The target is methylated-DNA--[protein]-cysteine S-methyltransferase from Rhizobium sp. MHM7A.

Target sequence: MRKPPMPITYHIQKTGQVTYLAKKQDDRWIAIDVRLSTVDALGPLRVGVPLIADLDIHTIDPTGLIEATDATPFQKSVWTAITQIKPGETVSYAVLAAQVGRPRAFRAVANACGANRYAGVIPCHRVVGSDGKLGGYRWGPPTKAILLAAEKLSPR

Starting minibinder sequence: SRREVVKEARRELEELERSGRLSPEALEKILRRLFKEAGMNPNKELIVEGPEEEQVKELREILKLMIKKMEAAIEAAQ

All structures and binding effects described here are computed predictions, not measurements.

## Trial 1: P42V and E49S

The binder swaps P42V and E49S together have a positive predicted effect, and both are carried forward. In the binder's loop, P42 only grazes target L51, whereas V42 rests against both L51 and A53. E49 has no lasting contact, and S49 just brushes target K14. Valine plausibly suits the small nonpolar patch, although neither swap is tested alone.

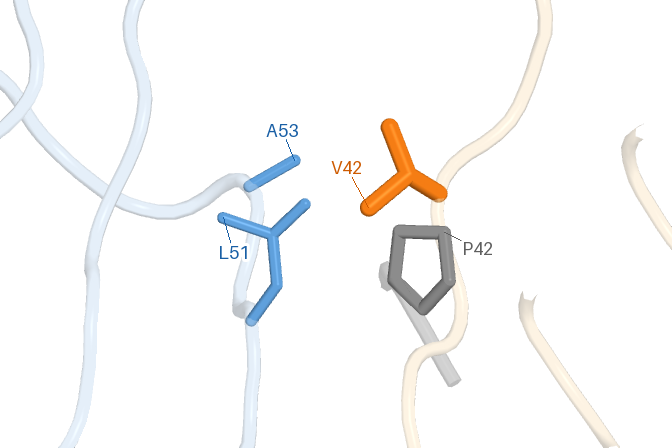
P42V beside target L51 and A53, with the old binder overlaid on the new pose, the old side chain gray, the new one orange and target residues blue. Each close-up shows one of several predicted models, with close polar atoms joined by dashes; the text counts only contacts that most of the models share.

## Trial 2: A73M

The predicted effect of A73M is negative, so alanine stays. Both residues contact target V47 from the binder's third helix. Methionine finds no further partner, which suggests that a small side chain already fills the useful space.

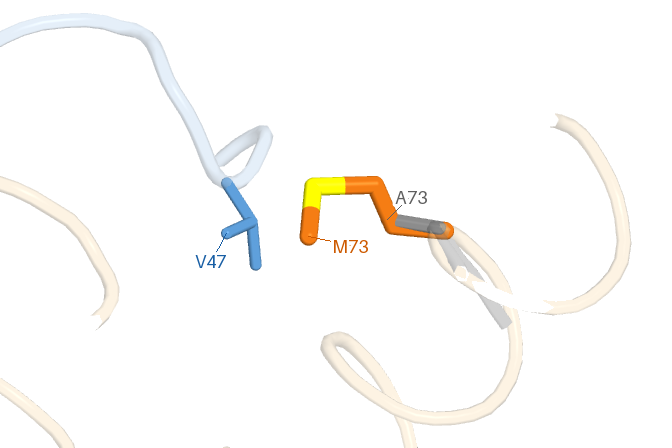
A73M next to target V47.

## Trial 3: M70L

M70L has a positive predicted effect and joins the running best. Leucine lies against target V47 from the third helix, as methionine does, and binder A38 now also packs against that valine. The branched, less flexible side chain may help the binder close around V47.

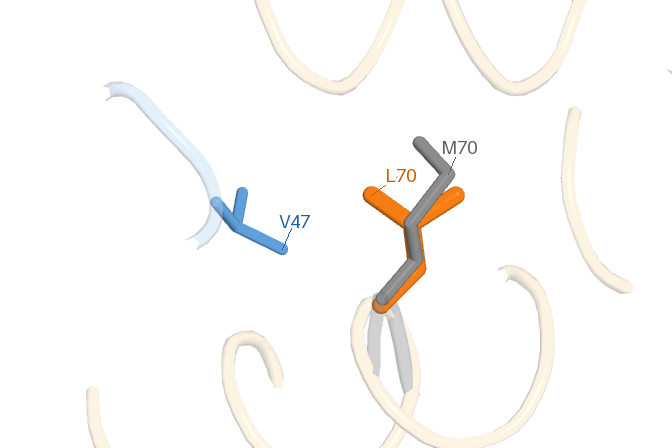
M70L with target V47.

## Trial 4: L46K

For L46K, the predicted effect is positive, and the swap is kept. This loop position touches target A53 before and after. Elsewhere, binder I47 gains packing against target T38, and binder E58 a hydrogen bond to the backbone of target V39. Binder K69 gains one to the backbone of target L42 while losing its packing against L45. Lysine may suit a partly exposed site, with its carbon chain touching alanine and its charge in water.

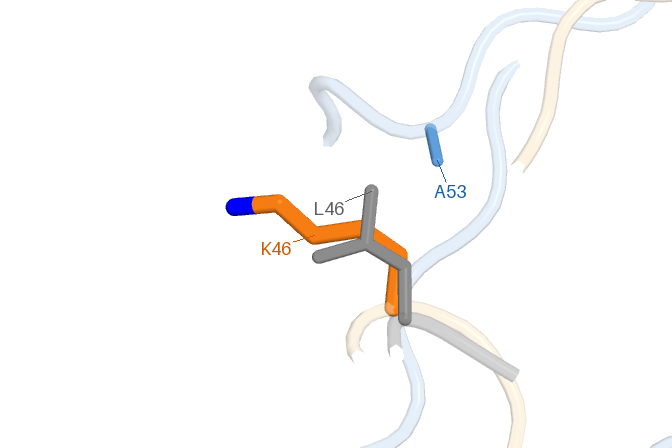
L46K beside target A53.

## Trial 5: E28R

E28R gives a negative predicted effect and is dropped. Neither residue holds a contact with the target from this site in the second helix. Binder V42 loses target A53, and the hydrogen bonds gained in trial 4 disappear, although K69 regains target L45. Any influence of the charge reversal appears indirect.

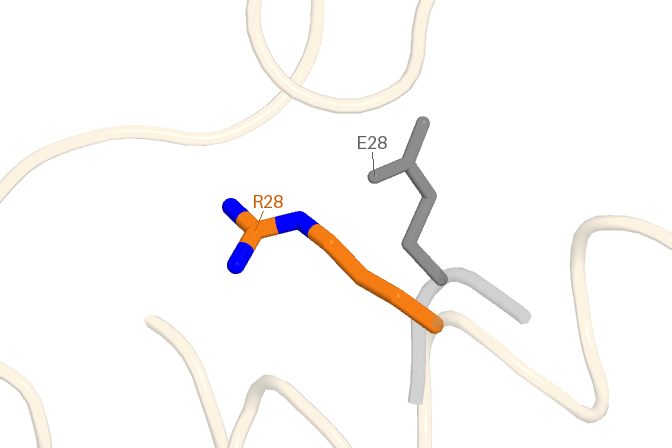
E28R, with no target residue near enough to draw.

## Trial 6: E58F

With E58F, the predicted effect is strongly negative, and glutamate is retained. From the third helix, E58 lies against target T38 and hydrogen-bonds to the backbone of T38 and V39. The variant cannot be placed reliably on the target. A phenyl ring cannot replace those bonds and probably leaves polar backbone groups without a partner.

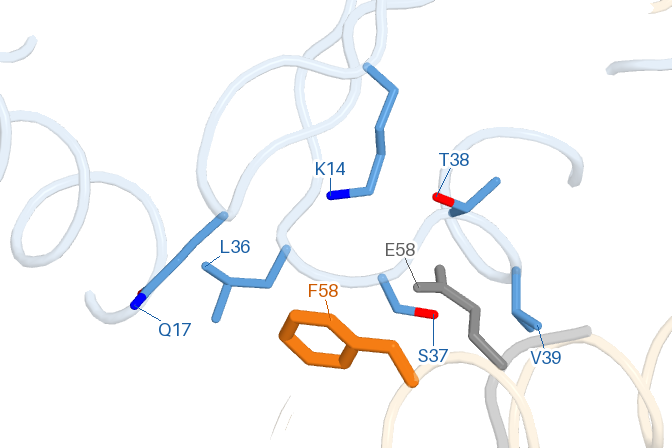
E58F with target K14, Q17 and L36 through V39.

## Trial 7: I47Q and S49Y

The pair I47Q and S49Y has a strongly negative predicted effect and is discarded. Binder I47 sits against target I12 and T38, and its backbone hydrogen-bonds to T38, while binder S49 skims target K14 and G16. The variant has no dependable binding pose. Either the loss of a nonpolar side chain at 47 or added bulk at 49 could be responsible.

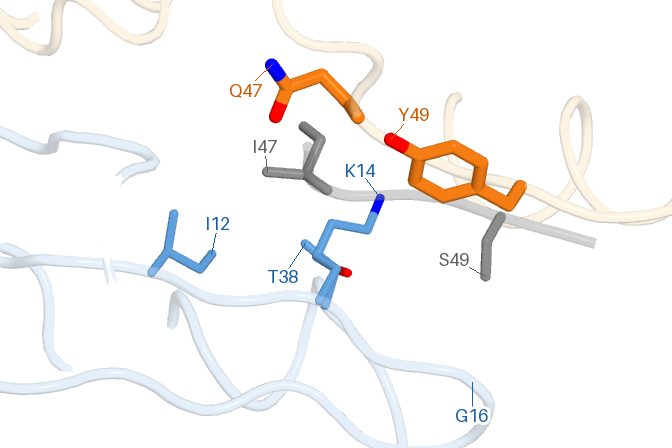
I47Q and S49Y near target I12, K14, G16 and T38.

## Trial 8: F35L and N41F

The predicted effect of F35L with N41F is strongly negative, and neither is kept. Binder F35, in the second helix, lightly touches target L42, a contact leucine does not hold. In the loop, N41 forms a backbone-to-backbone hydrogen bond with target L51, whereas F41 merely grazes P50, L51 and I52. Binder A38 and I47 also lose packing, and E58 loses its bond to target V39. The spread of these losses suggests a less well-seated loop.

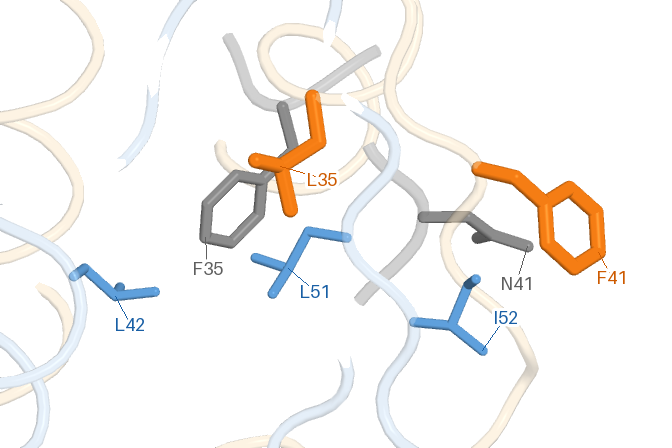
N41F and F35L with target L42, L51 and I52.

## Trial 9: F35W and G39E

F35W combined with G39E produces a strongly negative predicted effect, leaving the running best unchanged. Binder F35 brushes target L42, and binder G39 skims target V49 to L51, but neither replacement keeps a stable contact. The pose shifts, binder V42 and K46 both leave target A53, and E58 loses its bond to target V39. Either larger side chain could disturb the junction between the second helix and the loop.

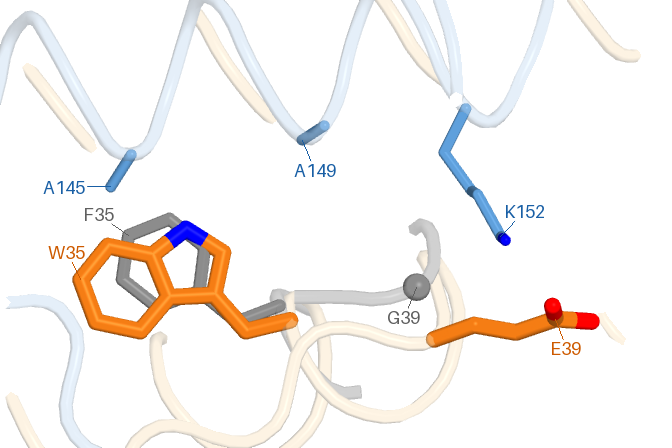
G39E and F35W with target A145, A149 and K152, the old binder overlaid on the new pose.

## Trial 10: G39D and N41E

For G39D with N41E, the predicted effect is strongly negative, and both are dropped. Like glycine, D39 makes only glancing contacts with the target loop, while E41 loses the backbone bond to target L51. Binder E58 and K69 rearrange, giving up their bonds to the backbone of target V39 and L42, respectively. The new carboxylates may be poorly accommodated beside this largely nonpolar stretch.

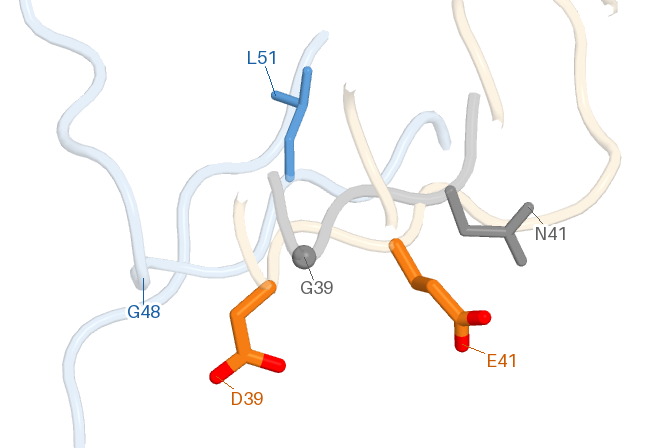
G39D and N41E near target G48 and L51.

## Trial 11: K46V

K46V has a negative predicted effect, so lysine remains. Valine still touches target A53, but the hydrogen bonds that E58 and K69 gained in trial 4 are lost, and K69 returns to packing against target L45. Lysine thus outperforms both leucine and valine, consistent with a site that benefits from a polar tip.

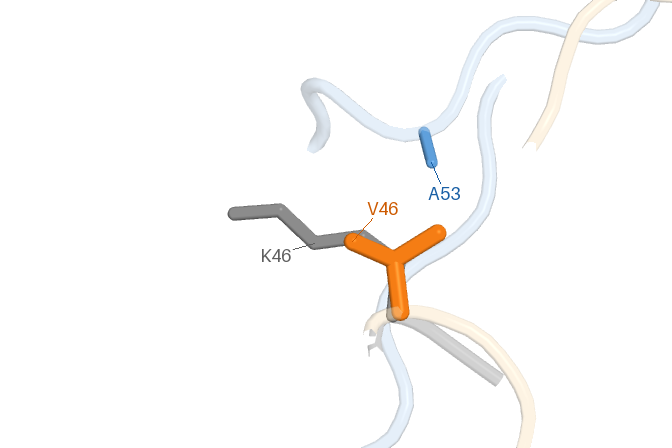
K46V beside target A53.

## Trial 12: I47L and L63V

Together, I47L and L63V have a positive predicted effect and enter the running best. L47 preserves the packing and backbone hydrogen bond with target T38 but gives up target I12. Position 63, in the third helix, has no persistent target contact in either form. Binder E58 gains packing against target S37, and K69 trades its bond to target L42 for packing against L45. A subtle reseating may explain the gain, which cannot be assigned to either swap.

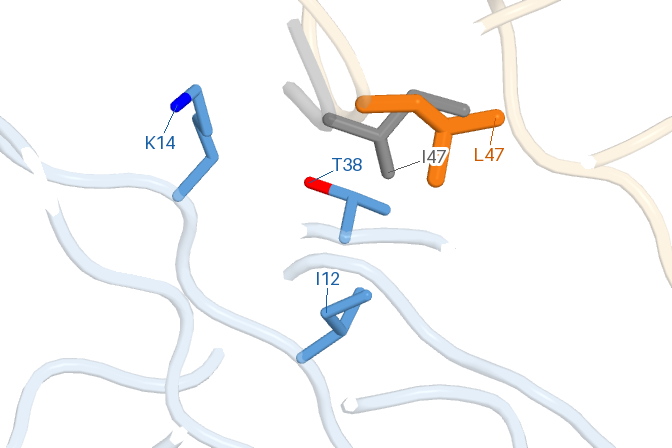
I47L with target I12, K14 and T38.

## Trial 13: M40P

The predicted effect is negative for M40P, and methionine stays. M40 reaches from the binder's loop to target L45 and L51, whereas proline lies against P50 instead. Binder M66 picks up target L45, but A38 loses its packing against target V47. Proline is probably too short to span the leucines, and it also constrains the backbone.

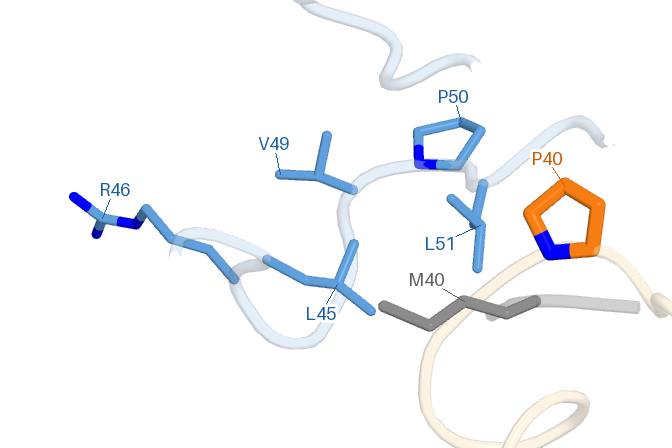
M40P among target L45, R46, V49, P50 and L51.

## Trial 14: L47E and E61D

L47E paired with E61D yields a strongly negative predicted effect and is set aside. E47 loses both the packing and the backbone bond with target T38. On the third helix, the shorter D61 hardly reaches target V39, which E61 lies against. Binder K46 also loses target A53, and E58 loses S37 and its bond to the T38 backbone, though it bonds to T38 in another way. Both swaps remove nonpolar contact, so either may contribute.

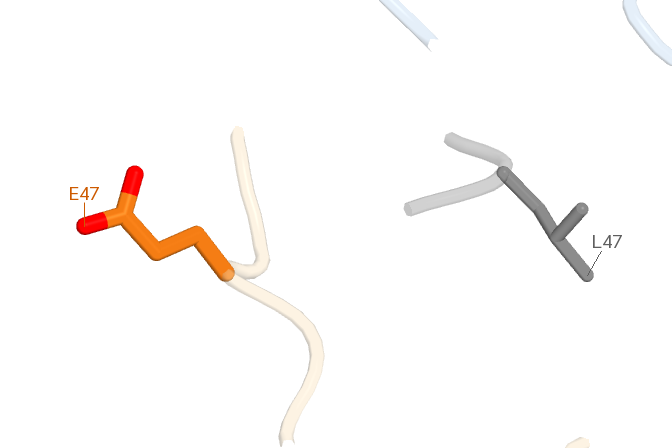
L47E, with the old binder overlaid on the new pose and no target residue near enough to draw.

## Trial 15: L47F

The predicted effect of L47F is strongly negative, so leucine is retained. Phenylalanine keeps the packing and backbone bond with target T38, while binder E58 gains a hydrogen bond to T38 and loses its packing against S37. These modest changes do not explain so large a decline, though the ring may fit the site poorly.

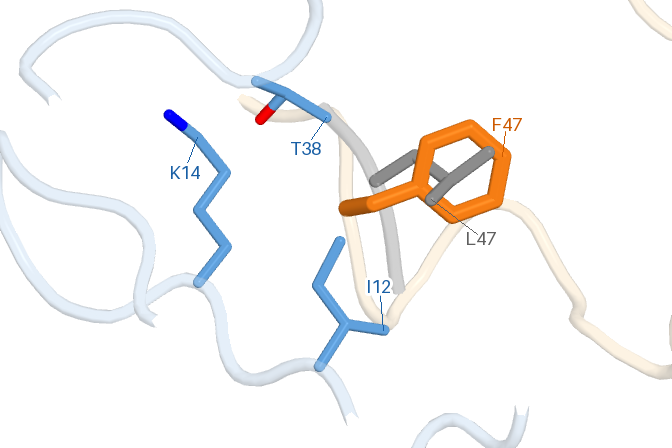
L47F near target I12, K14 and T38.

## Trial 16: G39L

G39L carries a strongly negative predicted effect and is not kept. Binder G39 only grazes target P50, yet with leucine no reliable pose emerges. Glycine directly follows the second helix and may permit a turn or close approach that larger residues hinder. This would also fit the variants containing G39E and G39D.

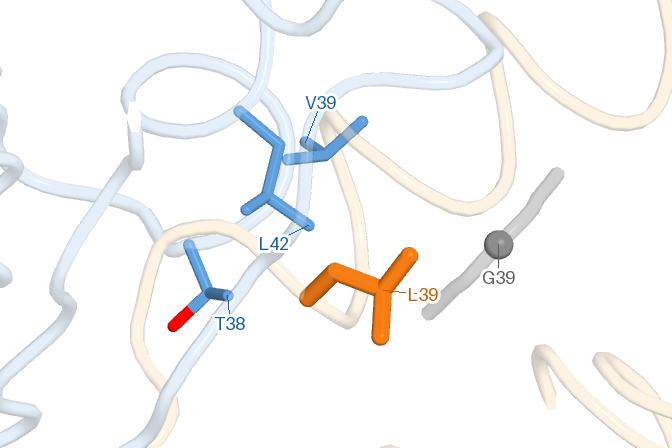
G39L with target T38, V39 and L42, the variant overlaid on the earlier design's pose.

## Trial 17: M40Q and N41L

With M40Q and N41L, the predicted effect is negative, and the running best stands. Q40 keeps methionine's contacts with target L45 and L51, adds P50, and hydrogen-bonds to the backbone of target R46 and V49. L41 forms a backbone bond with target L51, which N41 by now only brushes. Binder L47 and K69 also gain contacts, but K46 loses target A53 and I62 loses target L42. That lost packing, or the cost of burying a polar amide, may outweigh the new bonds.

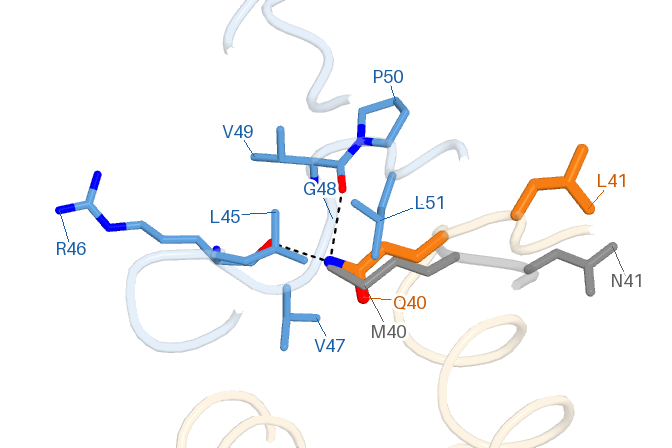
M40Q and N41L along target L45 through L51.

## The final design and the target's preferences

The best design overall comes from trial 12 and carries P42V, L46K, I47L, E49S, L63V and M70L. It is predicted to bind far better than the starting design, with a confidently modelled interface.

Final sequence: SRREVVKEARRELEELERSGRLSPEALEKILRRLFKEAGMNVNKEKLVSGPEEEQVKELREIVKLMIKKLEAAIEAAQ

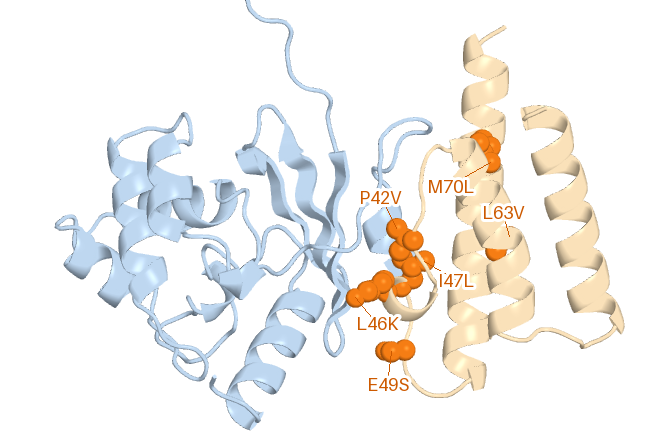
The final complex, with the target pale blue, the binder pale orange and side chains that differ from the start shown as orange spheres.

The predictions favor closely fitted nonpolar contacts, supported by hydrogen bonds to the target's backbone. Along the target's short helix, binder E58 supplies a carboxylate for the backbone of T38 and V39, while E61, I62 and L65 together cover V39 and L42. Binder K69 bonds to the backbone of target G43 and L45. Target V47 is surrounded by binder A38, L70 and A73, with leucine preferred to methionine at 70 and alanine to methionine at 73. The A38 backbone also bonds to target G48.

In the binder's loop, the predictions favor glycine at 39, a long nonpolar residue at 40 for target L45 and L51, and lysine at 46 beside target A53. The best design also has valine at 42 against target L51 and a medium-sized aliphatic residue at 47 against target T38, although both were introduced alongside other swaps.

The predictions disfavor aromatic rings at binder positions 47 and 58, leucine at 39, proline at 40 and arginine at 28. Polar replacements at 47, acidic residues at 39, and changes to F35 or N41 also fare poorly, but are seen only in pairs. Extra contacts alone do not ensure a better predicted result.